Side-chain variants of a nanobody modelled against a bacterial PemK-like protein

The site on this bacterial PemK-like protein posed a problem of mixed chemistry. Aromatic and aliphatic side chains lay among charged and hydroxyl-bearing groups across helix, strand and loop, so a binder had to cover nonpolar surface without stranding polar atoms away from water. All structures described here were computed, and every effect on binding was judged from a prediction of the interface rather than measured.

Target sequence: MTPGSVFFDTNFSFHDGESGEKLFVVLGWDSGVAIVAKTTSRQHGRGTTFGCQPNDRLHNFYLPQHSCYFKKCTWVCLNEFYELNANEVLQKRFSGIISPVCNLTSDILKKLQLCALESLDISGRHENIIESSLV

Starting nanobody sequence: EVQLVESGGGVVQPGGSLRLSCAASGFPFSMLNLYWYRQAAGIERELIASIDNDGEAEYVDSVKGRFTISRDNSENTMYLQMNSLRAEDTGLYYCATNEYYVDRMKKVWGQGTLVTVSS

The predicted pose of the binder on its target:
Amino acid sequence: MTPGSVFFDTNFSFHDGESGEKLFVVLGWDSGVAIVAKTTSRQHGRGTTFGCQPNDRLHNFYLPQHSCYFKKCTWVCLNEFYELNANEVLQKRFSGIISPVCNLTSDILKKLQLCALESLDISGRHENIIESSLV
Amino acid sequence: EVQLVESGGGVVQPGGSLRLSCAASGFPFSMLNLYWYRQAAGIERELIASIDNDGEAEYVDSVKGRFTISRDNSENTMYLQMNSLRAEDTGLYYCATNEYYVDRMKKVWGQGTLVTVSS
């Protein structure tokens, strides 16, 4: 699991206590901890200019069609970050809960990481982990 | 949309061999995670082998050592080499893949190819 990896989780536990299936992007990796963000295909006023949407109150990053496995307009939600540790990822991979999907190009990944670092919702800890794996 | 077509099924004697093929179209083949399932009469489909987009293969215990899953990305085809066939291997064999969306997964199936192991 490296920065720019896109994966599908069939039983992810969200901050609101709900569980569900979701496509995620790895933003950073340091010392056995991955920082990931969820994706959405619902526009809800989100911009469609490629990349960082700084005037969007949810701080989304628009992924163009064909940048990876995306069949629809896709935004990475940079207002909410999750940590996954290496052992958790390995166990979920072996049990089939996590499936690899694709990897973002280094150009897109760099823009995504820089956008994440501008988020008002990012913690200093998550900033450090993403910065340590900047491409 | 992804389309899958199986071939290579037939009638063989116990101890015999068959190679099944699964041709895929409608999506870049190298990105697909691919699966073989089988279905005996009156039973739900069961997963028997998988191969991910990095080429990593996994098997259920009942086929380990007898079946080999493989993929050829230049031919857009996945294979199942079945050796040392037994009567209990008789059934419909399906290839499958997953289509991933932001908040759901959709499994896509081929039409199936019949394998009959009998003397």

Residues were numbered sequentially along each chain, not by an antibody convention. Each variant was made from, and compared with, the working design, meaning the best so far. The starting nanobody could not be placed reliably on the target.

In round 1, the predicted effect of Y101→Q, in the binder's CDR3 loop, was to reduce binding. Neither sequence had a dependable pose, so no contact could explain the difference, and the tyrosine stayed.

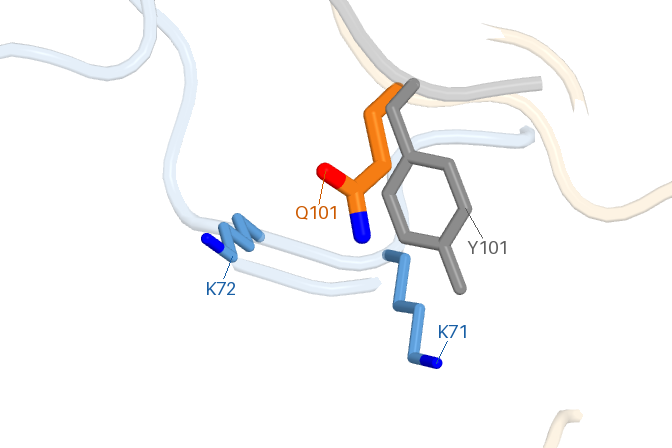
Y101→Q near target K71 and K72, with the old side chain gray, the new one orange and target residues blue. Each close-up shows one of several predicted models, with close polar atoms joined by dashes; only those that persist from model to model count as bonds in the text.

In round 2, N33→L in CDR1 seemed to diminish computed affinity. A small polar amide gave way to a hydrocarbon, but the binder's placement remained uncertain and offered no structural explanation. The mutation was dropped.

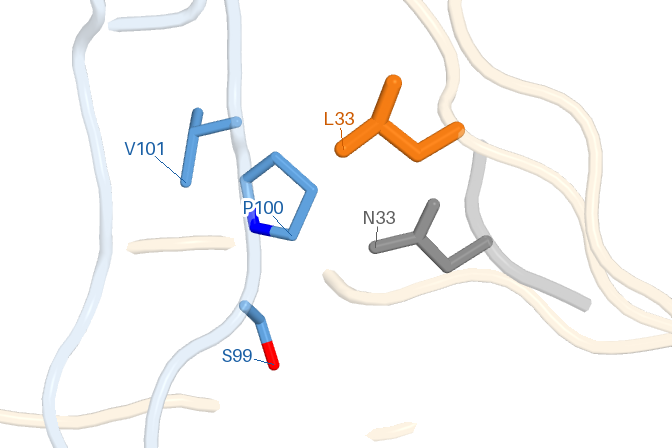
N33→L beside target S99, P100 and V101.

Round 3 introduced E56→F in CDR2, and the modelled hold on the target became tighter. The binder now adopted a credible pose, with the new ring against F94 on a target helix. A nonpolar side chain probably suited that aromatic neighbour better than a carboxylate, which is costly to remove from water. This variant became the working design.

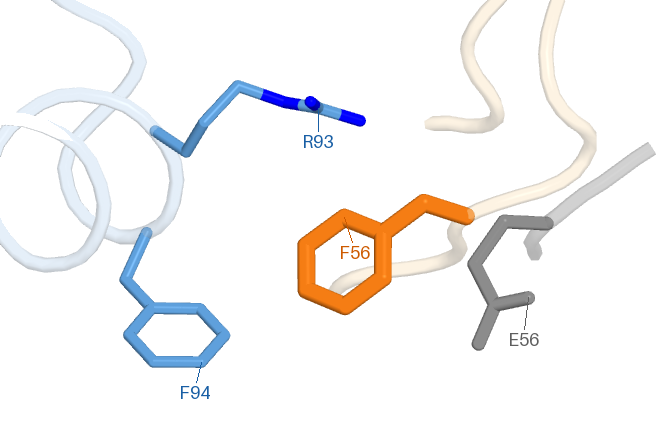
E56→F beside target R93 and F94.

In round 4, F56→Q lowered predicted binding. Where phenylalanine had rested on target F94, glutamine left the binder without a reliable pose. This suggested that the position needed nonpolar surface, beyond simply being rid of a negative charge, and F56 was retained.

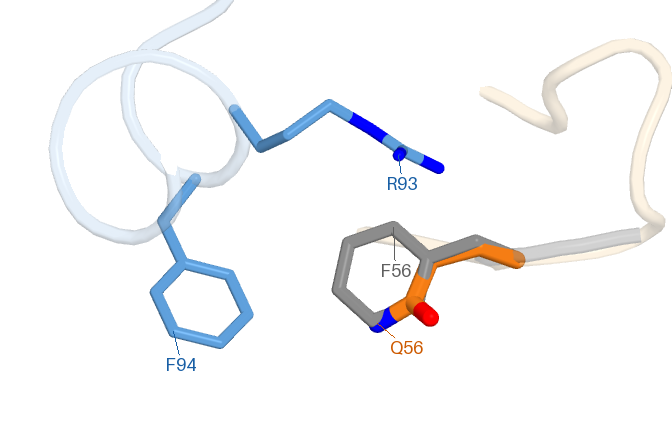
F56→Q laid onto the earlier pose, with target R93 and F94.

In round 5, Y100→Q in CDR3 appeared to weaken modelled affinity greatly. The tyrosine had packed against target F8, Y69, S99 and V101, with a backbone hydrogen bond to Y69 and a hydrogen bond to S99. The glutamine variant had no trustworthy pose and was rejected. An amide can form hydrogen bonds, but presumably could not replace the broad face of the ring.

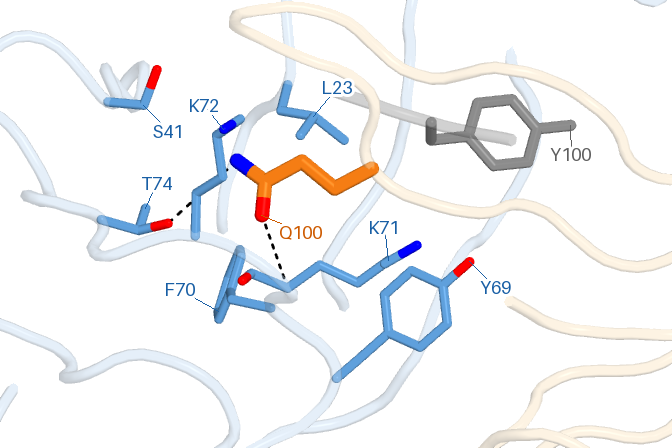
Y100→Q with target L23, S41, Y69, F70, K71, K72 and T74.

Round 6 combined F27→V/Y100→I, and the predicted hold was far looser. Binder F27, in CDR1, had lain against target Y69 and K71, while Y100 had covered the patch around target F8 and V101. With both rings replaced by smaller, branched side chains, no convincing pose remained. Lost packing was a plausible cause, though the cost could not be divided between the mutations. Neither was kept.

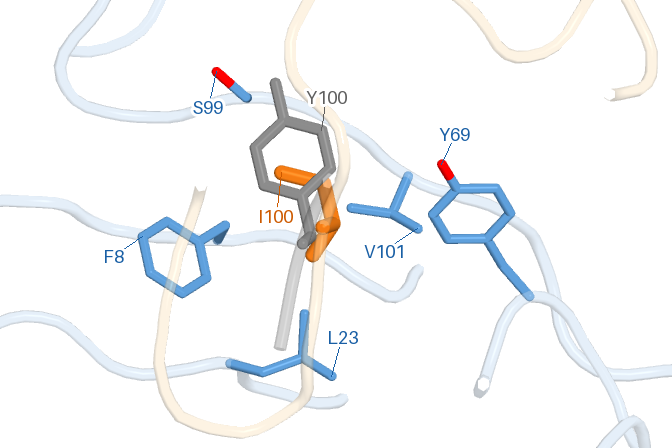
Y100→I among target F8, L23, Y69, S99 and V101.

In round 7, the computed effect of E99→F in CDR3 was to reduce binding sharply. The glutamate had formed a salt bridge with target K71, and the variant could not be placed with confidence. Either the missing charge or the added bulk might have been responsible. E99 stayed.

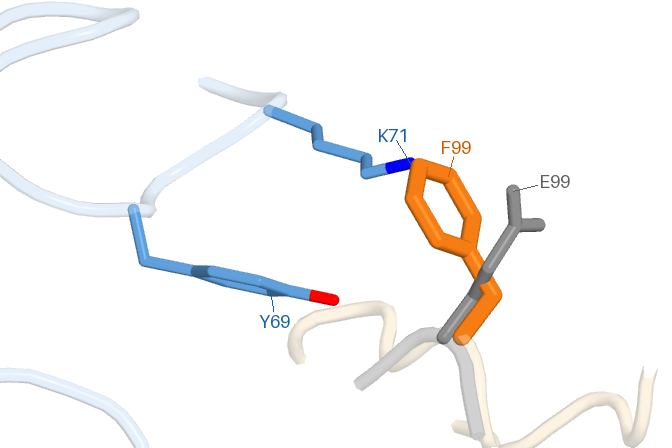
E99→F laid onto the earlier pose, with target Y69 and K71.

In round 8, E58→A in CDR2 seemed to enhance predicted affinity. Alanine touched target F94 as glutamate had, while binder N33 gained packing against target P100 and binder F56 against target R93. Trimming a charged side chain beside the aromatic patch may have let the binder settle closer. The mutation was carried forward.

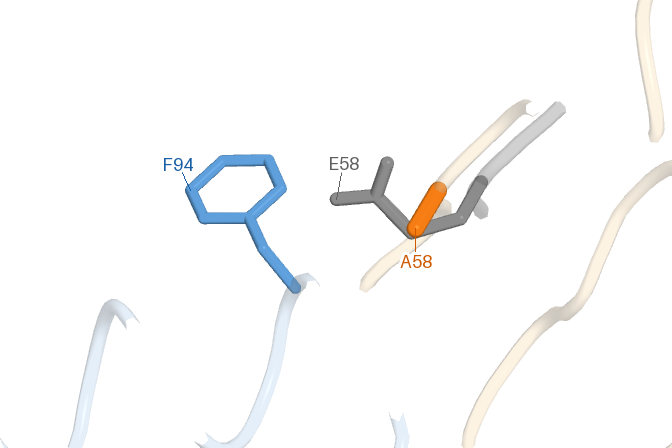
E58→A beside target F94.

Round 9 tested Y100→V, which left the modelled hold much looser. The tyrosine's packing on target F8, Y69, S99 and V101 and its hydrogen bonds gave way to an unresolved pose. Since neither polar glutamine nor nonpolar valine could stand in, the position probably depended on the size and shape of tyrosine, which was retained.

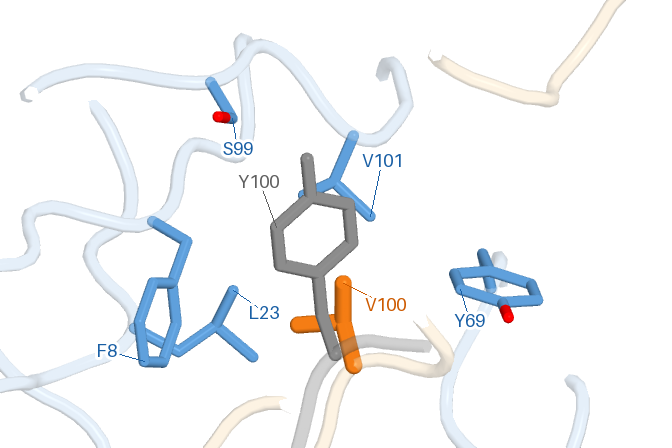
Y100→V among target F8, L23, Y69, S99 and V101.

In round 10, V102→T/R104→S in CDR3 boosted predicted binding. Threonine preserved valine's main-chain hydrogen bond with target L23 and its packing on target T39, T40 and S41, and added hydrogen bonds to the side chain and backbone of S41. Binder position 104 only grazed target F8 and E21, before and after. Elsewhere, binder N33 and M105 lost their packing on target P100 and T10, respectively, and binder Y100 lost its hydrogen bond to target S99. Supplying a hydroxyl within a valine-like shape was a plausible source of the gain, but neither mutation was tested alone. Both entered the working design.

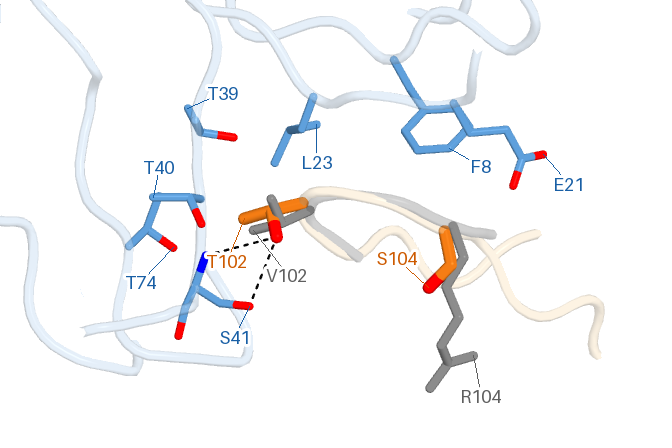
V102→T/R104→S with target F8, E21, L23, T39, T40, S41 and T74.

In round 11, D54→R/S104→G appeared to diminish computed affinity. The CDR2 aspartate had formed a salt bridge with target R93, whereas arginine lay against target P100 and hydrogen-bonded to target N103. Binder F56 also lost contact with R93, while glycine at 104 remained as peripheral as serine. Reversing a charge beside R93 may have been costly, although a more flexible CDR3 could have contributed. The pair was discarded.

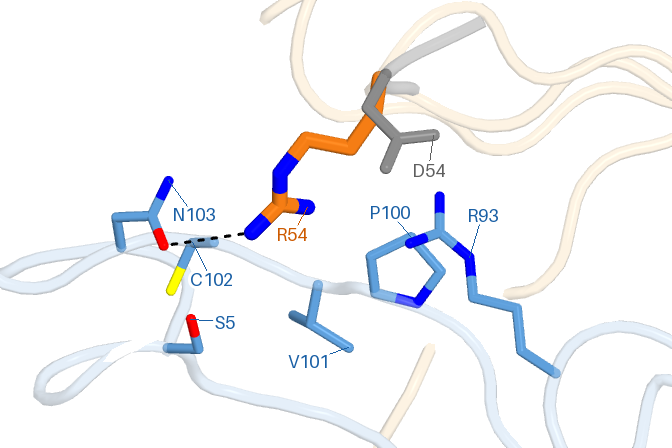
D54→R with target S5, R93 and P100 through N103.

Round 12 introduced N53→L in CDR2, and the predicted hold was about the same. Asparagine had packed on target P100 and hydrogen-bonded to the backbone of P100 and V101. Leucine packed on both residues instead, perhaps compensating for the lost bonds. The salt bridge from binder E99 to target K71 also disappeared, suggesting that its loss alone did not explain round 7. The working design kept N53.

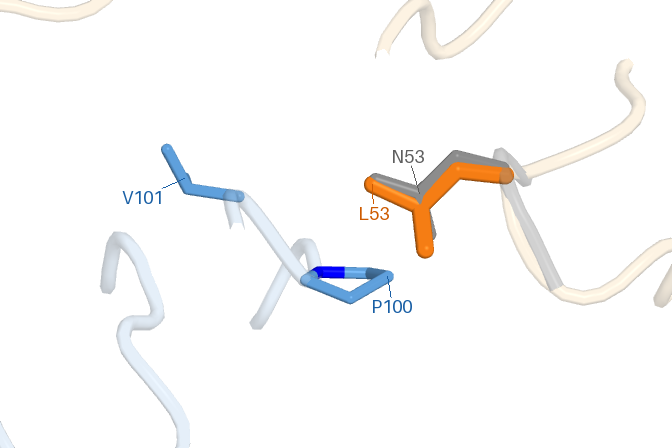
N53→L beside target P100 and V101.

In round 13, the modelled effect of Y101→R was to reduce binding. Tyrosine had rested against target K71 and K72, whereas arginine brought a positive charge close to K72, and binder E99 lost its bridge to K71. Repulsion from this lysine-bearing loop was a likely explanation, and the mutation was set aside.

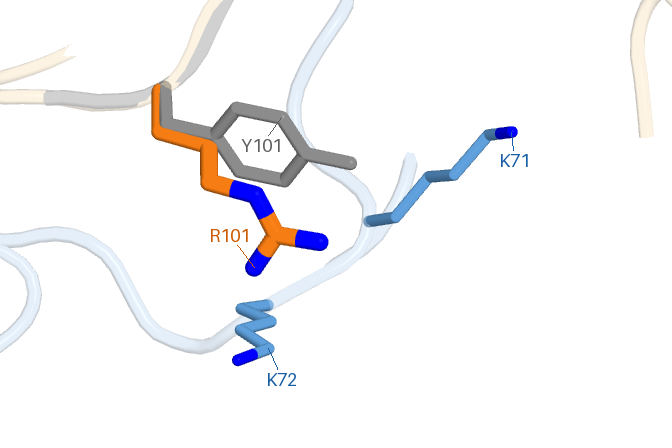
Y101→R beside target K71 and K72.

In round 14, D103→R in CDR3 seemed to cut predicted affinity severely. The aspartate had only brushed target E21 and K22, yet the arginine variant had no dependable pose. Such marginal contacts did not explain so large an effect, although the site's basic residues might have disfavoured another positive charge. D103 was retained.

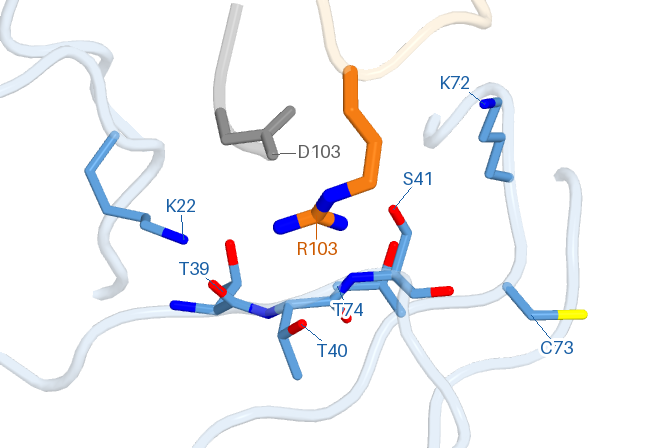
D103→R laid onto the earlier pose, with target K22, T39 through S41 and K72 through T74.

Round 15 tested A57→I in CDR2, and the computed hold became tighter. Neither residue made persistent contact with the target, but binder N33 regained its packing on target P100 and binder F56 reached target L90. The benefit was presumably indirect, with the branched side chain adjusting how the loop presented its neighbours. The mutation joined the working design.

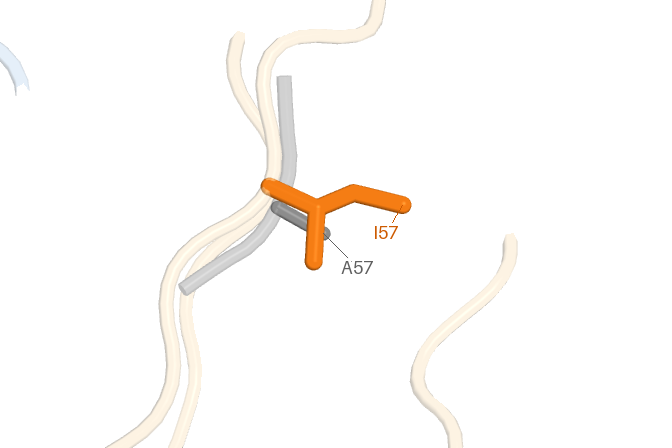
A57→I, with no target residue near enough to be drawn.

In round 16, F56→M left predicted binding essentially as it was. Methionine maintained the packing on target R93 and F94, though not on L90. Set against the glutamate and glutamine variants, this implied that a sizeable nonpolar side chain mattered more than aromaticity. The working design kept F56.

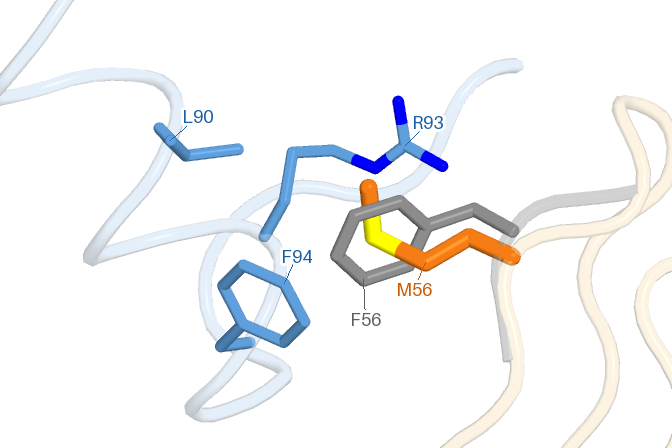
F56→M beside target L90, R93 and F94.

In round 17, N53→F/Y101→V appeared to diminish modelled affinity greatly. Phenylalanine spread over target P100, V101 and C102 but gave up asparagine's hydrogen bond to the V101 backbone. The new valine touched target K72 where tyrosine had touched K71, and binder P28 gained contact with target Y69. The added packing may not have repaid the loss of the hydrogen bond and the tyrosine ring, but the mutations' separate effects were unknown. Neither was adopted.

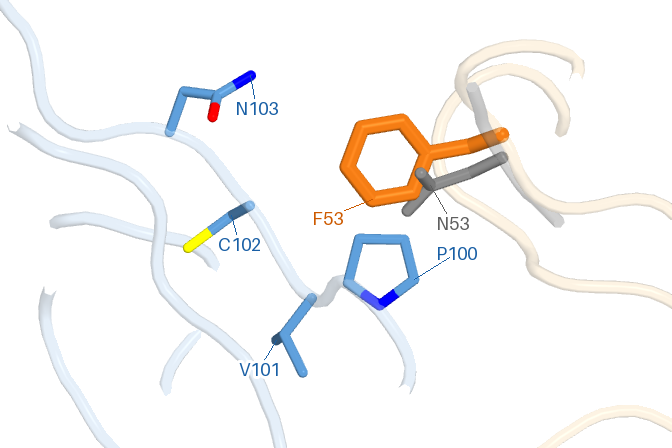
N53→F beside target P100, V101, C102 and N103.

The best design overall was the working design from round 15, carrying E56→F/A57→I/E58→A/V102→T/R104→S. It ranked far above the start in predicted binding, and its interface was modelled with confidence.

Final nanobody sequence: EVQLVESGGGVVQPGGSLRLSCAASGFPFSMLNLYWYRQAAGIERELIASIDNDGFIAYVDSVKGRFTISRDNSENTMYLQMNSLRAEDTGLYYCATNEYYTDSMKKVWGQGTLVTVSS

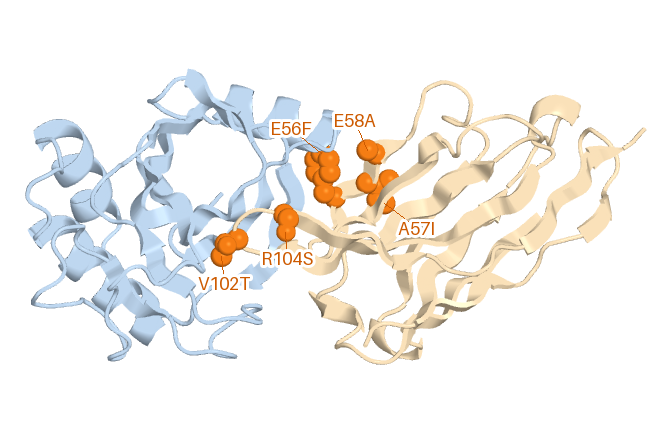
The final complex, with the target pale blue, the binder pale orange and side chains that differ from the start as orange spheres.

Taken together, the predictions favoured an interface carried by CDR2 and CDR3, with support from CDR1, where F27 and M31 lay on target Y69 and N33 engaged target P100. In CDR2 they favoured phenylalanine or methionine at 56 against the target's R93 and F94, followed by isoleucine at 57 and a small, uncharged alanine at 58. Binder D52 and D54 paired with target R93 in the final model, and position 53 accepted either asparagine or leucine along the target's P100 and V101.

In CDR3 the predictions favoured tyrosine at 100 over target F8, S99 and V101, and tyrosine at 101 against target K71. Threonine at 102, introduced together with serine at 104, hydrogen-bonded to target L23 and S41, and binder M105 added packing on target F8. Acidic residues were preferred to the replacements tried at 99 and 103, and D103 formed a salt bridge with target R42 in the final model. The changes to avoid, by these predictions, were smaller side chains at 100, glutamate or glutamine at 56, and arginine facing the target's basic groups at 101, 103 and possibly 54.